The target is a DNA-binding protein from Euryarchaeota.

Target sequence: MKREVIIDTNGLMIPGQFGIDIFMELKRLGFDSYVVPRASVRELEKISTQGRGRDSTAAKIALSLLDRCTIVEKEGFADDVIMELATSKEDTVLTSDVELKKRLCSKGVSIVQLRERTHLSL

Starting antibody Fv, numbered sequentially along each chain: VH: QVQLVQSGAEVKKPGESVKVSCKASGYTFKIRLIHWVRQAPGQGLEWMGWIFIHSGLEQYNEKFKGRVTITADKSTSTAYMELSSLRSEDTAVYYCARIGFYYDYWGQGTTVTVSS VL: DIQMTQSPSSLSASVGDRVTITCKASQNIDDYLAWYQQKPGKAPKLLISSADDLESGVPSRFSGSGSGTDFTLTISSLQPEDFATYFCQQDDDESLTFGQGTKVEIK

A model of the two together, with the target as the first chain:
Amino acid sequence: MKREVIIDTNGLMIPGQFGIDIFMELKRLGFDSYVVPRASVRELEKISTQGRGRDSTAAKIALSLLDRCTIVEKEGFADDVIMELATSKEDTVLTSDVELKKRLCSKGVSIVQLRERTHLSL
Amino acid sequence: QVQLVQSGAEVKKPGESVKVSCKASGYTFKIRLIHWVRQAPGQGLEWMGWIFIHSGLEQYNEKFKGRVTITADKSTSTAYMELSSLRSEDTAVYYCARIGFYYDYWGQGTTVTVSS
Amino acid sequence: DIQMTQSPSSLSASVGDRVTITCKASQNIDDYLAWYQQKPGKAPKLLISSADDLESGVPSRFSGSGSGTDFTLTISSLQPEDFATYFCQQDDDESLTFGQGTKVEIK
């Protein structure tokens, strides 16, 4: 049985921003299925063309890593789609977005987050 | 610990090409963006371009476009920079580096000397 | 192209002095500016990211300030190991542009 994690836009930007192999870290934490909403892909595309230098570069890197991920084709804004996909303590989301974390925690969803700019943890 | 190990010094004549290698090591850092930056003697730093080793995504400084080719071998986590039609002003130390928001790792540098 | 202009190009100071280096961008780069230290024969080393964010392991005597076009690196009490050249670098567009450098010599 594959254990999946839903990765938000900011989570996919971590490799470009911090030089961290999030897939190796997620595998270390027991996840081997990486799910990204289509809306997050659209946000990355917007950042890659309209963002400032380092954000634009991090988004381009994130887009180039999507072949490691499964894209979920669900309509809506990225945060709303994530809230619809992650509904219980059996669901896990990688995010650094404080407001999204609060919403997910209120539903009992497990959160993976970047610690000390060096690694991921639950 | 992440290490970037570059190939050795090169002596070239004008009109020749040089290819410098940069091997990234460290299990946890296979997903790497590698910049190439050069520094002529007594001068500042000049960015040449970058490559994302995993996917081969790349970007160049327009000053060098047409003369520089940056490539990668993802199976060995090695990036390459090839500079063609060398001139004496291309004499410099060439660095590969991982540069991001909150980190940097630099190779040891590769001295390229272009003289007749 | 975003141009980065540092001043001064060199300075001499005594151990314990407060040293200030400035960097001016040709256009607004918000806080997308880094400071690097380079010692002779060595590769550069990141000191400060995002204009004022001190990197781990960098002594607290180093600090950065500024936003927009004008940025400052300060060494509050110069130490013998701080003899080096300092570069600013913008990260506001997809290319990297470095300042020409400031050489700090210790008397």
């Amino acid at each position: 049985m594959k254990r999946e994690v839903i990765i938000d836009t900011n989570g996919l930007m971590i490799p470009g921003q911090f030089g961290i192999d999030i897939f190796m870290e997620l595998k270390r934490l027991g996840f081997d299925s990486y799910v990204v909403p289509r809306a997050s892909v659209r946000e990355l595309e917007k950042i890659s063309t309209q963002g400032r230098g380092r954000d634009s570069t991090a988004a381009k890197i994130a887009l180039s890593l999507l072949d490691r991920c499964t894209i979920v084709e669900k309509e809506g804004f990225a945060d709303d789609v994530i809230m619809e996909l992650a509904t219980s303590k059996e669901d896990t989301v990688l995010t650094s977005d404080v407001e999204l974390k609060k919403r997910l925690c209120s539903k009992g969803v497990s959160i993976v987050q970047l610690r000390e700019r060096t690694h991921l943890s639950l | 610990q992440v290490q970037l190990v570059q190939s050795g010094a090169e002596v070239k004549k004008p009109g020749e090409s040089v290819k410098v290698s940069c091997k990234a090591s460290g299990y946890t850092f296979k997903i790497r963006l590698i910049h190439w930056v050069r520094q002529a003697p007594g001068q500042g730093l000049e960015w040449m371009g970058w490559i994302f080793i995993h996917s081969g995504l790349e970007q160049y400084n327009e000053k060098f476009k047409g003369r520089v080719t940056i490539t990668a071998d993802k199976s060995t986590s090695t990036a390459y920079m090839e500079l063609s039609s060398l001139r004496s002003e291309d004499t410099a130390v060439y660095y590969c580096a991982r540069i991001g928001f909150y980190y940097d790792y630099w190779g040891q540098g590769t001295t390229v000397t272009v003289s007749s | 192209d975003i141009q980065m202009t540092q001043s001064p190009s060199s300075l001499s100071a005594s151990v314990g002095d407060r040293v200030t280096i400035t960097c001016k961008a040709s256009q607004n780069i918000d806080d997308y500016l880094a400071w690097y230290q380079q010692k002779p024969g060595k590769a550069p080393k990141l000191l400060i990211s995002s204009a004022d964010d001190l990197e781990s392991g960098v002594p607290s005597r180093f600090s950065g300030s500024g936003s927009g076009t004008d940025f400052t690196l300060t060494i509050s009490s110069l130490q013998p190991e701080d003899f080096a050249t300092y570069f600013c670098q913008q990260d506001d567009d997809e290319s990297l542009t470095f300042g020409q450098g400031t050489k700090v010599e210790i008397k």

All structures and binding effects here are predictions from computer-modelled interfaces, and none has been measured.

## Trial 1: VH 101 and VL 50

What does VH F101W/VL S50L do to affinity for the target?

Result: It leaves predicted affinity about where it was.

In CDR-H3, VH F101 lies against target Q17, R54 and D55, with a backbone hydrogen bond to Q17. Tryptophan keeps only the R54 contact. In CDR-L2, leucine cannot make serine's hydrogen bond to R54. A new salt bridge from VL D91 to R54 may compensate. The starting design remains the incumbent, the best so far.

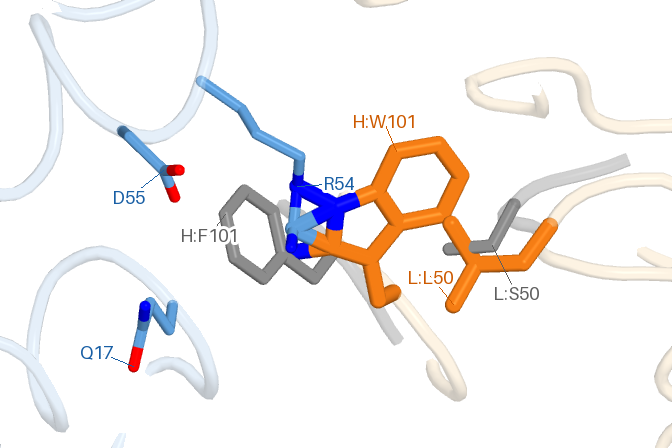
VH F101W/VL S50L near target Q17, R54 and D55, with old side chains gray, new ones orange and target residues blue. Dashes in these pictures mark polar contacts in a single prediction; some don't hold up in repeat predictions, and the text doesn't count them.

## Trial 2: VH 50 and 102

Would VH W50G/Y102L help or hurt the interaction?

Result: Hurt, and badly, by prediction.

VH W50 in CDR-H2 rests on target T57, and VH Y102 in CDR-H3 on target F18 and R117. The variant cannot be placed reliably. Removing two broad aromatic surfaces plausibly leaves gaps, though either swap could be responsible.

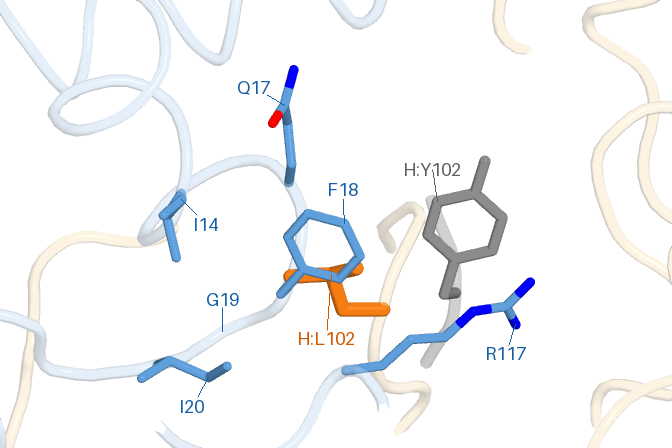
VH Y102L, overlaid on the earlier pose, near target Q17, F18 and R117.

## Trial 3: VL 91

What is the expected affinity change for VL D91H?

Result: None to speak of.

The CDR-L3 aspartate sits against target R54 and bonds to it backbone to backbone. Histidine only grazes Q17 and R54. Meanwhile VH F101 shifts from R54 to target F18 and R117, and VH L57 reaches target I61, so the rearrangement may offset the loss.

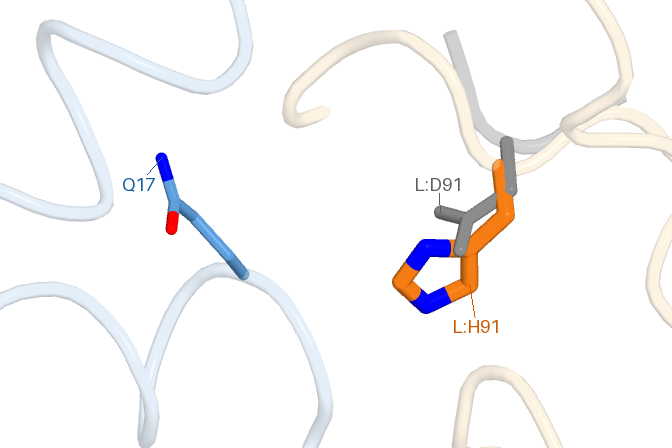
VL D91H near target Q17, with the old binder overlaid on the new pose.

## Trial 4: VH 28 and 55

Is this binder improved by VH T28S/S55P?

Result: It appears not; predicted binding worsens.

VH T28 in CDR-H1 touches target M24, while the smaller serine merely brushes D21. In CDR-H2, proline has no hydroxyl to continue the hydrogen bond from VH S55 to target S64. Neighboring VH F52 and H54 also leave target L65. These losses seem to outweigh gains elsewhere.

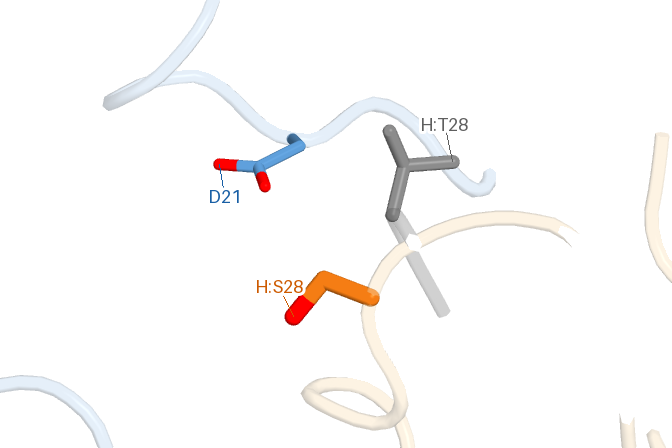
VH T28S near target D21, with the old binder overlaid on the new pose.

## Trial 5: VH 101

What's the binding verdict on VH F101Y?

Result: Unfavorable, with weaker binding predicted.

Tyrosine keeps the backbone bond to target Q17, still lies against Q17 and R54, and adds hydrogen bonds with R54 and D55. Elsewhere, VH I31 loses target F23, but that also happens in the neutral first trial. The contacts do not explain the decline, and extra hydrogen bonds evidently guarantee nothing.

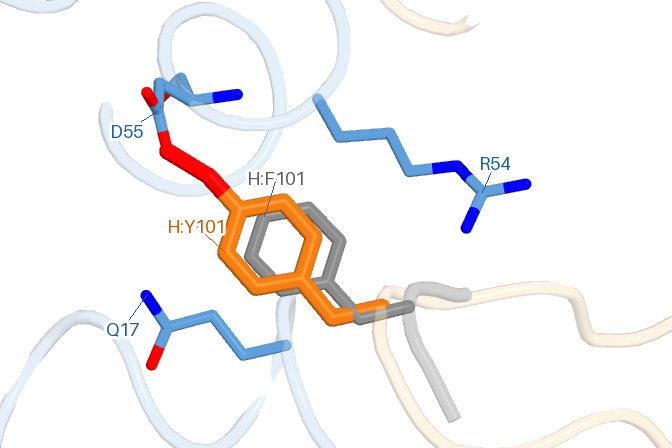
VH F101Y beside target Q17, R54 and D55.

## Trial 6: VH 31

What does VH I31L do to affinity?

Result: Very little, according to the model.

This CDR-H1 isoleucine touches target D21, F23 and L65. Leucine, the same size but branched differently, retains only D21. The F23 and L65 contacts therefore seem to contribute little from this position.

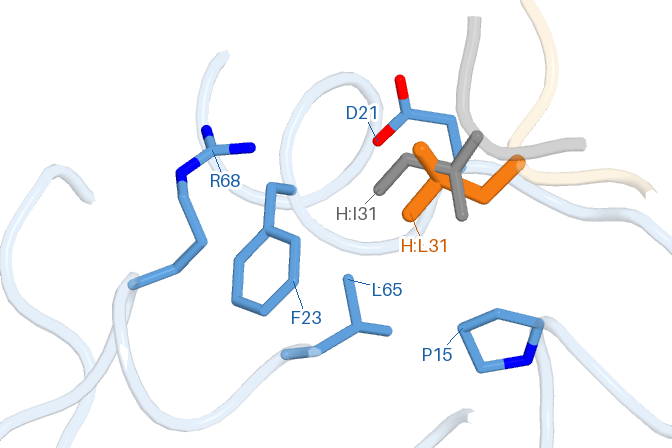
VH I31L near target D21, F23 and L65.

## Trial 7: VH 52 and VL 92

Would VH F52W/VL D92M help or hurt?

Result: It is predicted to hurt a great deal.

VH F52 covers the hydrophobic target residues I61 and L65. VL D92 in CDR-L3 forms a salt bridge with target R52 and a backbone bond with G53. No trustworthy pose emerges for the variant. Tryptophan may crowd the helix, and methionine removes the charge that pairs with R52, but their effects cannot be separated.

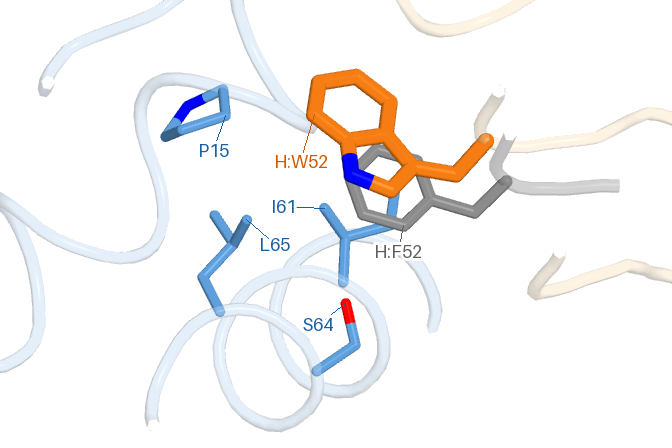
VH F52W near target I61, S64 and L65.

## Trial 8: VL 93

What affinity change should we expect from VL D93N?

Result: Essentially none.

Aspartate and asparagine alike only skim target G53. Unlike its salt-bridging CDR-L3 neighbors, VL D92 and E94, this residue has no charged partner on the target, which probably makes its charge dispensable.

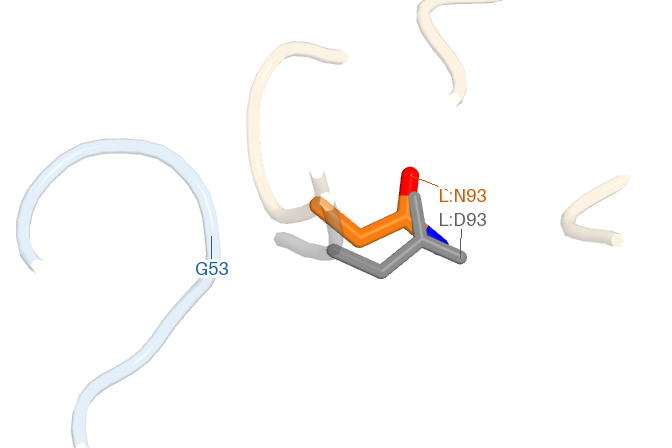
VL D93N beside target G53.

## Trial 9: VH 31 and 52

Does VH I31V/F52Q improve this binder?

Result: It appears not; modelled binding weakens.

Valine shortens the side chain that reaches target D21, F23 and L65, and glutamine puts a polar amide where phenylalanine covered target I61 and L65. The new pose is too uncertain to read. Poorer hydrophobic cover is a reasonable guess, and either swap could contribute.

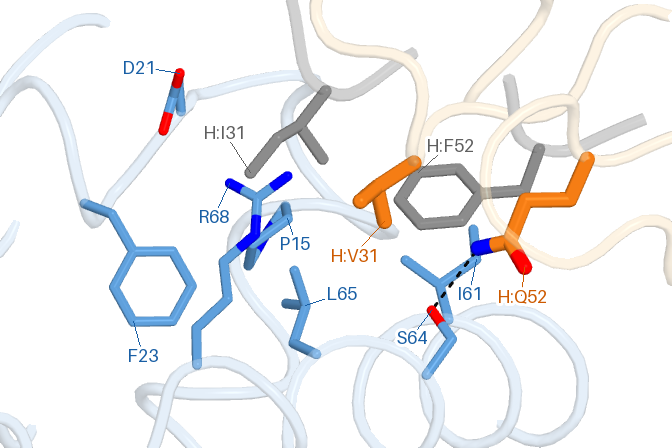
VH I31V/F52Q near target D21, F23, I61 and L65.

## Trial 10: VH 31 and 101

What's the verdict on VH I31M/F101E?

Result: Indifferent, with no real change in predicted binding.

Methionine keeps target D21 and L65 but loses F23. Glutamate gives up the ring's contacts with target Q17 and D55 and forms a salt bridge with R54, while VH R32 gains a hydrogen bond to the backbone of target G19. Charge pairing may stand in for aromatic contact here.

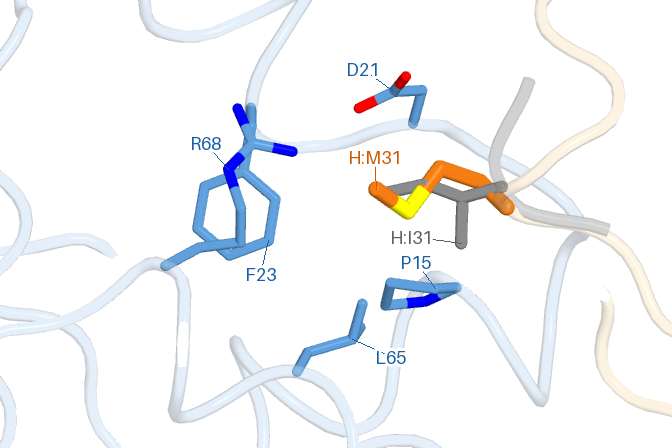
VH I31M near target D21, F23 and L65.

## Trial 11: VL 50

What does VL S50R do to affinity?

Result: It reduces predicted affinity.

Serine hydrogen-bonds to target R54, and the arginine variant yields no dependable pose. Leucine lost that bond in trial 1 without a net penalty, albeit with a second swap. The likelier problem is placing a long, positive side chain beside another arginine.

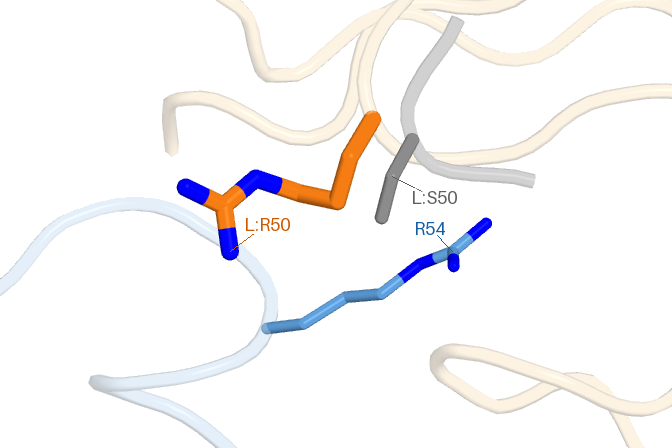
VL S50R beside target R54.

## Trial 12: VH 57 and VL 32

Would VH L57Y/VL Y32F help or hurt?

Result: Hurt, by a wide predicted margin.

VH L57 in CDR-H2 lies along target K60, and VL Y32 in CDR-L1 against target R52 and R54. The variant's placement is uncertain. Added bulk near K60 or the missing hydroxyl near the arginines could matter, but this pair cannot tell us which.

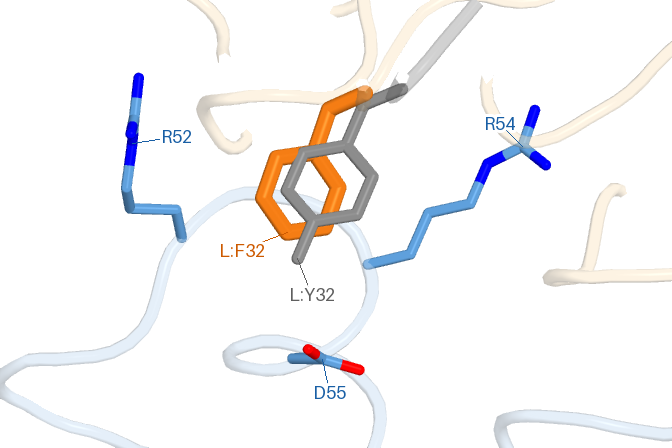
VL Y32F near target R52, R54 and D55.

## Trial 13: VH 99

What is the expected affinity change for VH I99F?

Result: An increase.

Neither side chain at this CDR-H3 position holds a stable contact with the target, so the effect is probably indirect, perhaps through the loop's shape. VH R32 now rests on target G19 and takes over the hydrogen bond to its backbone from VH R98. VH L57 gains target I61, while VH I31 releases F23 and L65. This variant becomes the incumbent.

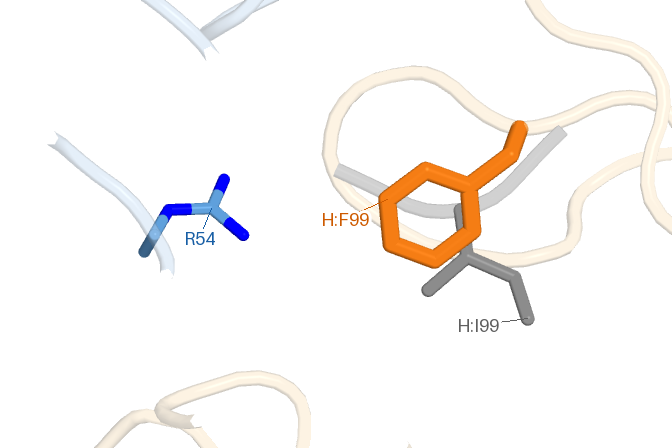
VH I99F with target R54.

## Trial 14: VH 54 and 100

Is the new incumbent improved by VH H54E/G100F?

Result: It appears so; predicted binding strengthens.

In the incumbent, VH H54 touches target L65 and R68 and hydrogen-bonds to D67. Glutamate keeps none of this. In CDR-H3, however, a glycine that hardly reached the target becomes a ring lying across Q17, F18 and G19. VH S55 and L57 also settle against target S64. The added surface is a plausible source of the gain, though neither swap is tested alone. Both are carried forward.

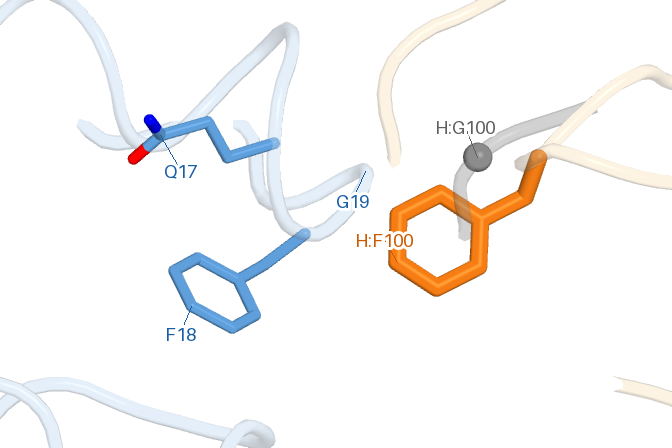
VH G100F against target Q17, F18 and G19.

## Trial 15: VH 29 and 52

What's the binding verdict on VH F29P/F52L?

Result: Favorable, with stronger binding predicted.

In CDR-H1, phenylalanine touched target M24. Proline instead meets E25 and makes a backbone hydrogen bond with D21, while VH Y27 picks up M24 and VH K30 reaches target I20. Proline's rigidity may favor this loop arrangement. VH L52 preserves the hydrophobic contact with target I61 and L65, and VH W50 now reaches I61 too. The pair shares the credit and joins the incumbent.

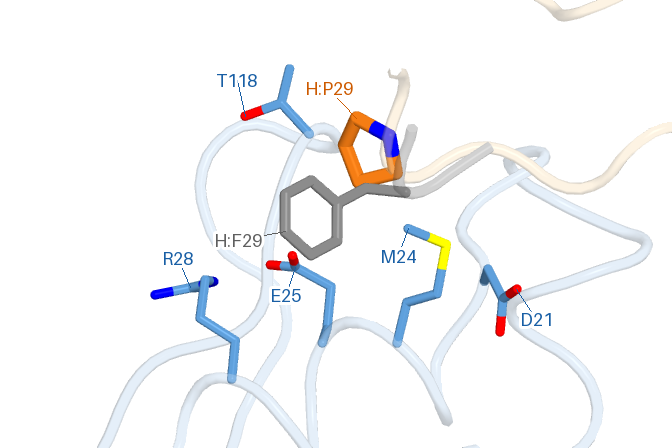
VH F29P near target D21, M24 and E25.

## Trial 16: VH 31 and 32

What does VH I31M/R32F do to affinity?

Result: The model says it lowers it.

Methionine keeps isoleucine's contacts with target P15, G19 and D21, including the backbone bond to G19, and adds L65. Neither arginine nor phenylalanine at VH 32 steadily engages the target. The losses lie elsewhere: VH W50 leaves target I61, VH Y102 no longer rests on R117, and VL D92 drops a backbone bond to R54. The pair may disturb how the whole Fv sits, and the incumbent stays.

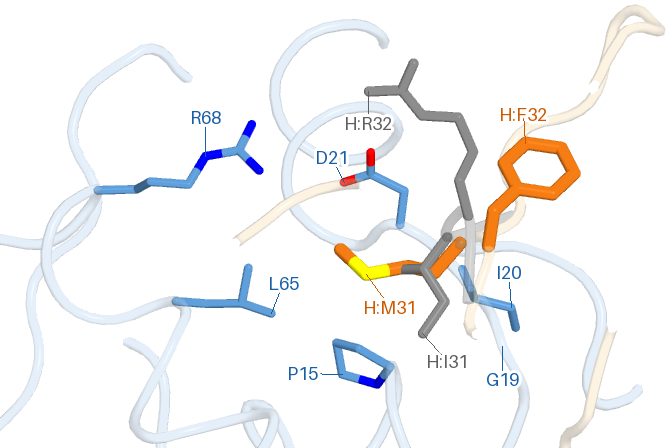
VH I31M/R32F near target P15, G19, D21 and L65.

## What this target wants

The best design comes from trial 15 and carries VH F29P/F52L/H54E/I99F/G100F, with VL unchanged. Its interface is modelled with confidence, and it is predicted to bind far better than the start.

Final sequence: VH: QVQLVQSGAEVKKPGESVKVSCKASGYTPKIRLIHWVRQAPGQGLEWMGWILIESGLEQYNEKFKGRVTITADKSTSTAYMELSSLRSEDTAVYYCARFFFYYDYWGQGTTVTVSS VL: DIQMTQSPSSLSASVGDRVTITCKASQNIDDYLAWYQQKPGKAPKLLISSADDLESGVPSRFSGSGSGTDFTLTISSLQPEDFATYFCQQDDDESLTFGQGTKVEIK

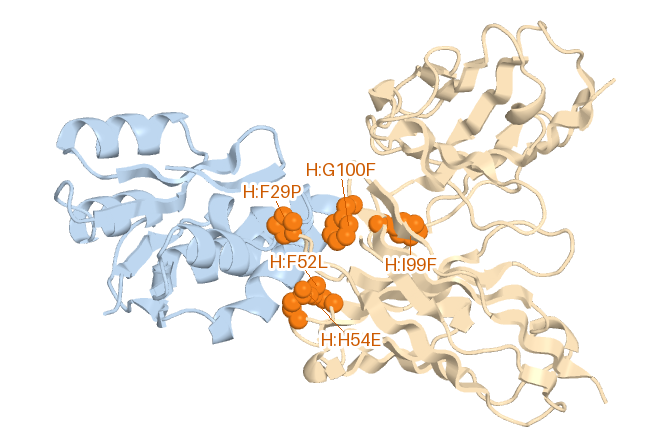
The final complex, with the target pale blue, the binder pale orange and the changed side chains as orange spheres.

Around target Q17, F18, G19 and R117, the predictions favor an aromatic CDR-H3: VH F100, F101 and Y102, with F99 apparently helping indirectly. VH 101 tolerates tryptophan or glutamate in paired swaps, but tyrosine fares worse. Next door, VH P29 and I31 bond to the backbone of target D21 and G19, and methionine at VH 31 shows no advantage.

On the helix bearing target T57, I61 and L65, they favor hydrophobic cover from VH W50, L52 and L57, with VH S55 hydrogen-bonding to target S64. Leucine suffices at VH 52, whereas pairs containing tryptophan or glutamine there bind worse in the model.

The target's basic residues favor acidic partners: VL D30 and D92 for R52, VL E94 for K60, and the more replaceable VL D91 for R54, against which VL Y32 also lies. The predictions argue against a positive charge at VL 50 and, less directly, against removing the aromatic rings at VH 50 and 102 together. VH E54 remains doubtful, since it arrives as half of a pair and ends up near the like charge of target D21.